User: How does this nanobody sit on its target, UDP-N-acetylglucosamine diphosphorylase from Bacillales?

Target: MISLAKHIDYREFRHKKFVSKYDTKPWEILNNLSDYILQITAGNINSDPYIAEKNAYINNENIFIGKGTIIESGAYIKGPAYIGENVRIRSGAYIRENVIIGDNCKVGHASEIKNSILFDGLNASHFNYVGDSIVGKDVNLGAGVVCSNYKNLPYGSNISLYTFEGRIETGRNLFGAIIGDGCKIGCNSVLNPGSFLEESVITYSNINIRGYIEKNTIIKK

Starting design: EVQLVESGGGLVQPGGSLRLSCAASGFTDDFGVDYWVRQAPGKGLEWVSEIIYLISSTKYPDSVKGRFTISRDNAKNTLYLQMNSLRPEDTAVYYCAKGVVGKGRRYRDYRGQGTLVTVSS

Model: Its CDR1 and CDR3 loops lie along the target's helix around L38 and Q39 and the following loop, A42 to I45. CDR2 reaches target K17, Y36, I40, I45 and Y82. Numbering runs sequentially along each chain, without an antibody scheme. All structures and outcomes here are computed, with no measurements behind them.

User: In CDR2, I52 rests on target I40 and I45, and I55 on target R14, H15, I40 and Y82. Is binding lost with I52M/I55Q?

Model: Yes, predicted binding declines, so the start remains the incumbent. No reliable pose emerges. This largely hydrophobic patch may prefer branched, nonpolar side chains, though either replacement could be responsible.

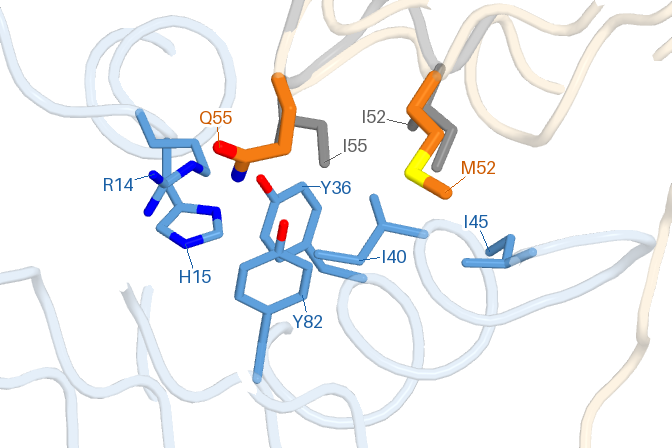
I52M/I55Q overlaid on the incumbent's pose, with old side chains gray, new ones orange, and target R14, H15, Y36, I40, I45 and Y82 blue. Throughout, dashed lines are the polar contacts of just the one model drawn; a bond that most other predictions lack is treated as absent in the text.

User: CDR2's Y53 touches target K17, with a backbone hydrogen bond. CDR3's V101 touches target L38 and makes a backbone bond to Q39. How does Y53D/V101F affect the bound state?

Model: Its modelled stability is about the same, and the incumbent stays. Both backbone bonds survive. D53 gives up packing against target K17, while F101 covers target L38 and Q39, so a loss and a gain may cancel.

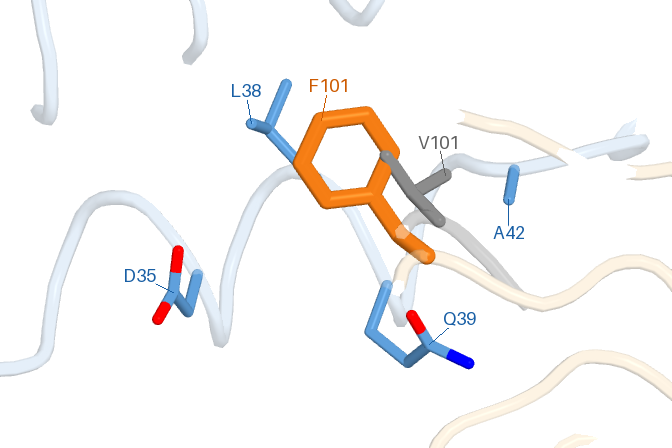
V101F beside target D35, L38, Q39 and A42.

User: G99 in CDR3 only grazes target A42. G99P would impair recognition: true?

Model: Not true; predicted recognition improves, and this candidate becomes the incumbent. P99 sits against target A42, and binder K103 gains a backbone bond to target D35, although binder Y107 loses its contacts. Proline probably adds packing surface and restrains a flexible loop.

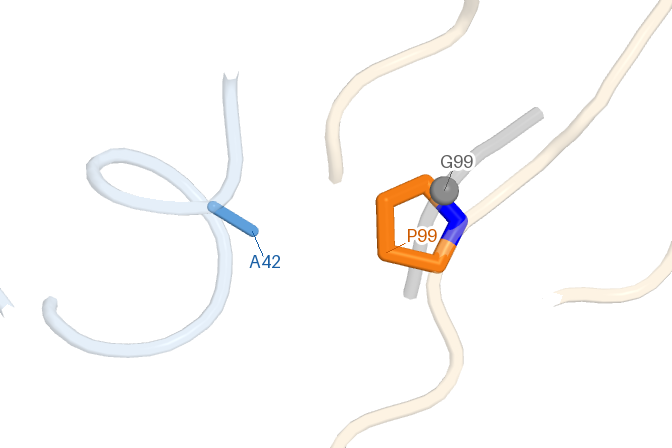
G99P beside target A42.

User: Binder I55 now meets target R14 and Y82, V101 meets target L38 and Q39, and CDR3's G104 makes a backbone bond to target D35. Is binding lost with I55T/V101A/G104S?

Model: Yes, predicted binding falls sharply, and the candidate is dropped. Its pose is uncertain. Shrinking two hydrophobic side chains may strip away packing, and serine may disturb a turn that glycine allows.

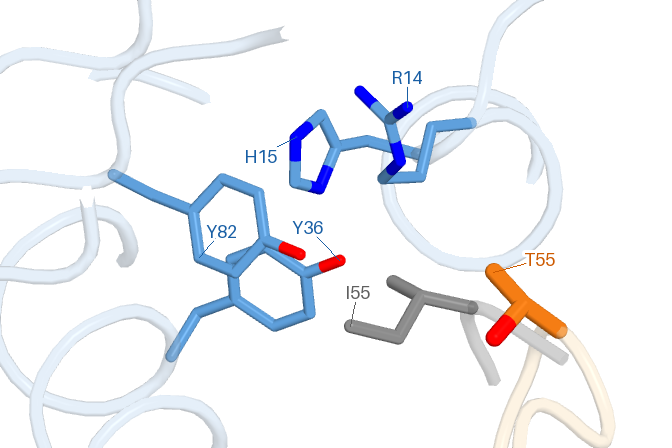
I55T overlaid on the incumbent's pose, near target R14, H15, Y36 and Y82.

User: CDR3's Y107 now has no lasting target contact. What does Y107R do to the bound state?

Model: It is strongly destabilised in the prediction, so the incumbent stands. There is no dependable pose, and the old contacts don't explain the drop. Tyrosine might support this loop's shape.

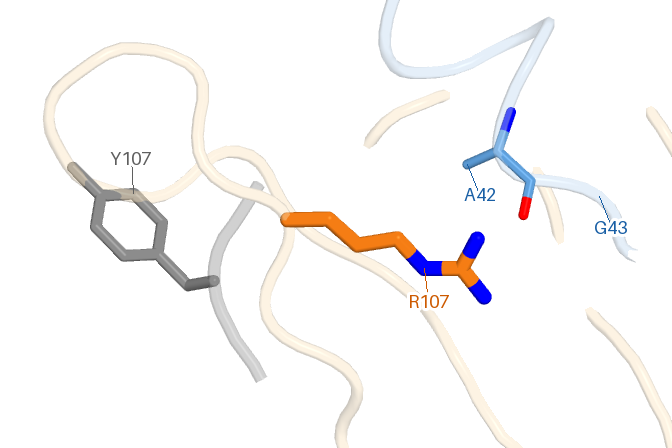
Y107R overlaid on the incumbent's pose, near target A42 and G43.

User: CDR1's V33 lies against target A42 and G43. CDR3's R106 touches that same alanine and hydrogen-bonds to its backbone. Would V33I/R106I impair recognition?

Model: Yes, predicted recognition is severely impaired, and neither replacement is kept. The nanobody cannot be placed confidently. Isoleucine may crowd position 33, and at 106 it cannot supply arginine's side-chain hydrogen bond.

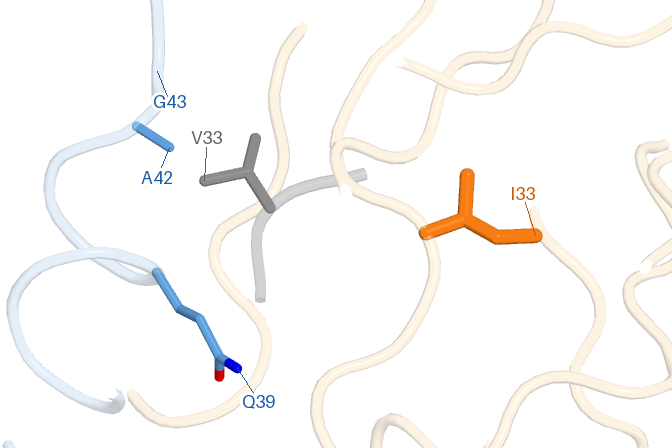
V33I overlaid on the incumbent's pose, near target Q39, A42 and G43.

User: CDR2's E50 touches target G43 and I45 and bonds to the backbone of N44, while CDR3's R105 brushes target L38. Is binding lost with E50H/R105G?

Model: Yes, computed binding drops steeply, leaving the incumbent in place. No clear pose results. Histidine may fail to reproduce glutamate's bond to the target backbone, or glycine may loosen CDR3.

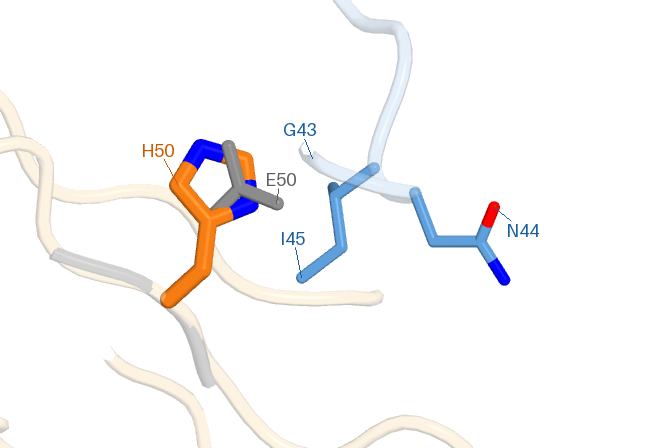
E50H overlaid on the incumbent's pose, near target G43, N44 and I45.

User: Binder P99 rests on target A42, and binder Y107 still lacks a steady partner. How would you characterise the impact of P99R/Y107R?

Model: The modelled bound state is greatly stabilised, making this the incumbent. Both arginines pack against target A42, and R99 hydrogen-bonds to its backbone and to target N44. CDR3's bonds to target D35 disappear. Since Y107R fares badly alongside P99, arginine at 99 makes the difference here, perhaps by anchoring a loop arrangement that accommodates R107.

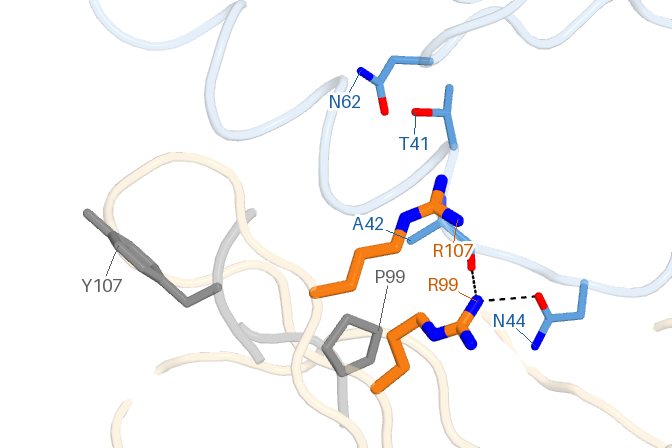
P99R/Y107R beside target T41, A42, N44 and N62.

User: Binder Y53 keeps its packing and backbone bond with target K17, and V101 lies on target L38 and Q39. Y53R/V101N would impair recognition: true?

Model: True, predicted recognition suffers greatly, and the incumbent holds. The pose is unresolved. Arginine may be repelled by target K17, and polar asparagine may suit target L38 poorly.

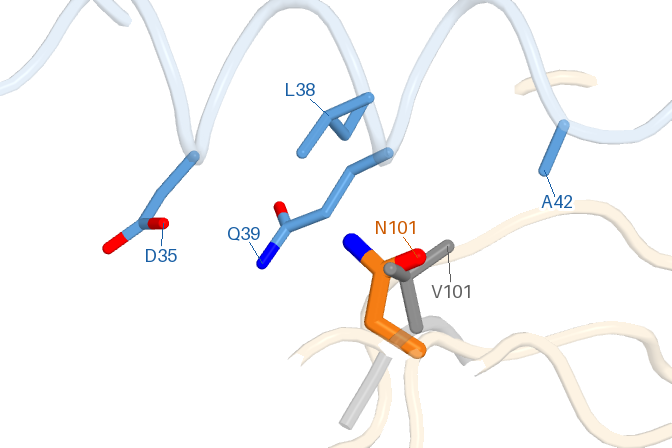
V101N near target D35, L38, Q39 and A42.

User: CDR2's K59 touches target I45 and F64 and forms a salt bridge with D48. Binder R105 bonds to target S34 and touches L38. Is binding lost with K59M/R105N?

Model: No, predicted binding is gained, and both replacements carry forward. M59 contacts target I45, S47 and F64, N105 stays against target L38, and binder K65 takes over the salt bridge. That handover may let methionine suit the hydrophobic patch at little cost, but neither replacement is tested alone.

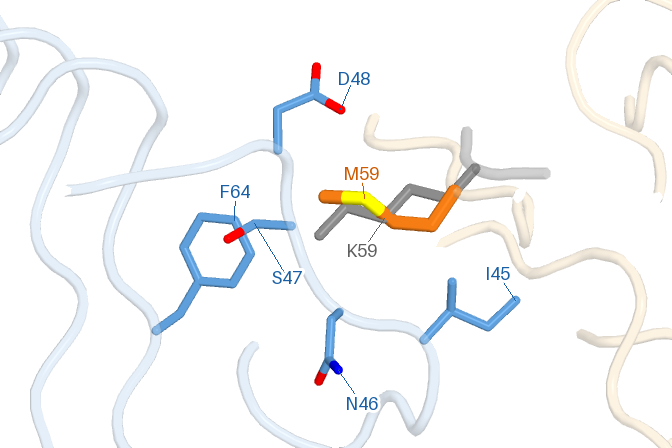
K59M beside target I45, N46, S47, D48 and F64.

User: CDR1's F31 leans on target Q39, and CDR2's S56 grazes target K17. Binder E50 touches target G43 and I45 and bonds to the backbone of N44 and I45. How does F31T/E50Y/S56E affect the bound state?

Model: It is predicted to be much less stable, so the candidate is set aside. T31 still meets target Q39, and E56 gains a salt bridge to target K17. However, Y50 retains only packing on target I45, and binder M59 loses target I45 and F64. The missing backbone bonds and packing plausibly outweigh the new charge pair.

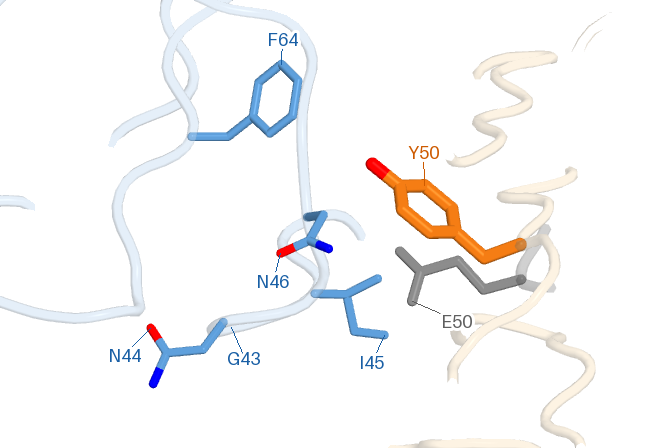
E50Y beside target G43, N44, I45, N46 and F64.

User: Binder F31 touches target Q39, M59 touches target I45, S47 and F64, and CDR3's G102 has no stable contact. Would F31I/M59K/G102L impair recognition?

Model: No, recognition is expected to improve, and this becomes the incumbent. I31 keeps target Q39, K59 meets target I45 and F64, and L102 finds no steady partner. Binder V101 regains its backbone bond to target Q39, while binder K65 loses its salt bridge. The contacts don't clearly explain the gain, though CDR3 may settle more favorably.

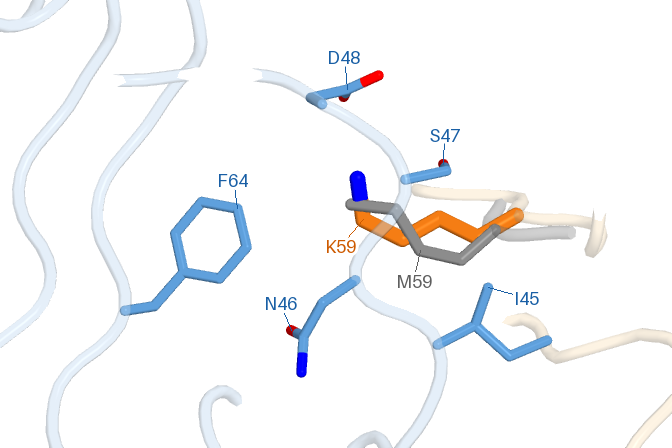
M59K beside target I45, N46, S47, D48 and F64.

User: Binder Y53 still holds target K17, and its neighbour L54 rests on target Y36. Is binding lost with Y53F/L54V?

Model: No, predicted binding is roughly preserved, and the incumbent is retained. F53 only skims target K17, but V54 reaches both K17 and Y36, possibly compensating.

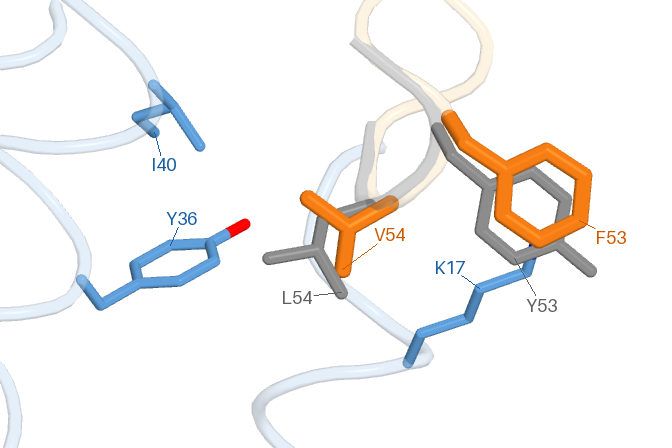
Y53F/L54V beside target K17, Y36 and I40.

User: Binder I31 sits on target Q39, while R107 touches target A42 and bonds to the backbone of T41. What is the impact of I31S/R107L?

Model: The computed bound state is destabilised, so neither is adopted. S31 keeps its packing and adds a hydrogen bond to target Q39, but L107 hardly reaches target A42, and binder V101 loses its backbone bond. Losing arginine's reach and hydrogen bond is a plausible cause, although serine may contribute.

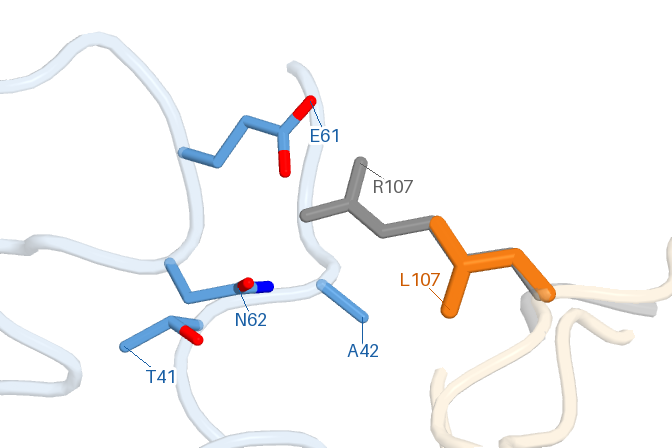
R107L beside target T41, A42, E61 and N62.

User: Binder Y53 engages target K17, and I55 nestles among target R14, I40 and Y82. Y53Q/I55H would impair recognition: true?

Model: True, predicted recognition is far poorer, and the incumbent stays. Q53 has no lasting contact, while H55 hydrogen-bonds to target Y82 and the I40 backbone and packs against F64 and Y82. The pose shifts, taking binder V33 off target A42 and G43, and framework W47 off target N44. The new bonds apparently cannot repay that loss of fit.

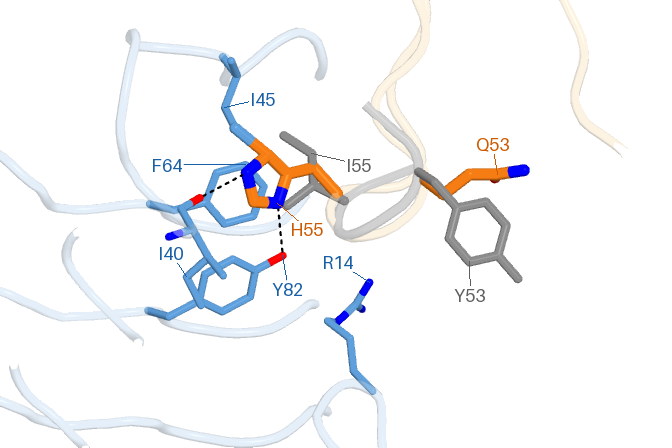
Y53Q/I55H near target R14, I40, I45, F64 and Y82, with the old binder overlaid on the new pose.

User: Which candidate ranks highest overall?

Model: The one carrying F31I/G99R/G102L/R105N/Y107R relative to the start. It is predicted to bind far better, with a confidently modelled interface.

Final design: EVQLVESGGGLVQPGGSLRLSCAASGFTDDIGVDYWVRQAPGKGLEWVSEIIYLISSTKYPDSVKGRFTISRDNAKNTLYLQMNSLRPEDTAVYYCAKRVVLKGNRRRDYRGQGTLVTVSS

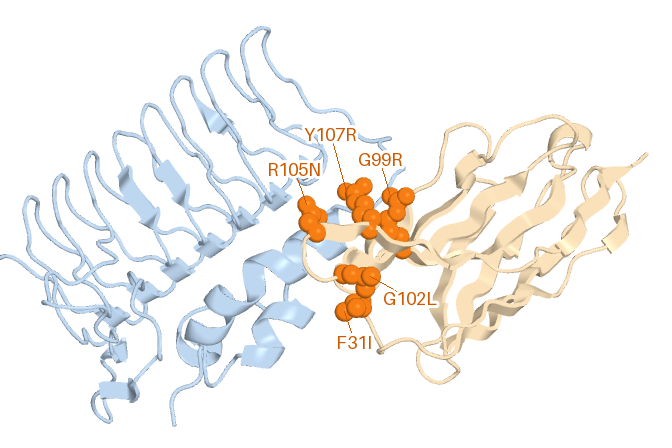
The final complex, with the target pale blue, the binder pale orange and side chains that differ from the start as orange spheres.

User: What does this target want from a binder?

Model: The predictions favor polar side chains that reach the target's backbone from T41 to I45: binder E50 for N44 and I45, R99 for A42, and, alongside R99, R107 for T41. Binder V33, W47, K59 and P61 pack around that same stretch.

They also favor hydrophobic packing nearby, with binder I52 and I55 on target I40, I55 also on target R14 and Y82, L54 on target Y36, I31 on target Q39, and V101 on target L38 and Q39. Binder N105 touches target L38 and hydrogen-bonds to N62. There is some latitude, with lysine or methionine at binder position 59, valine at 54, phenylalanine at 101, and aspartate or phenylalanine at 53 tolerated in the combinations seen.

The predictions disfavor candidates with rings at 50, polar residues at 55, alanine or asparagine at 101, leucine at 107, or R107 paired with P99. Most of those replacements come in groups, so their individual costs remain inferences.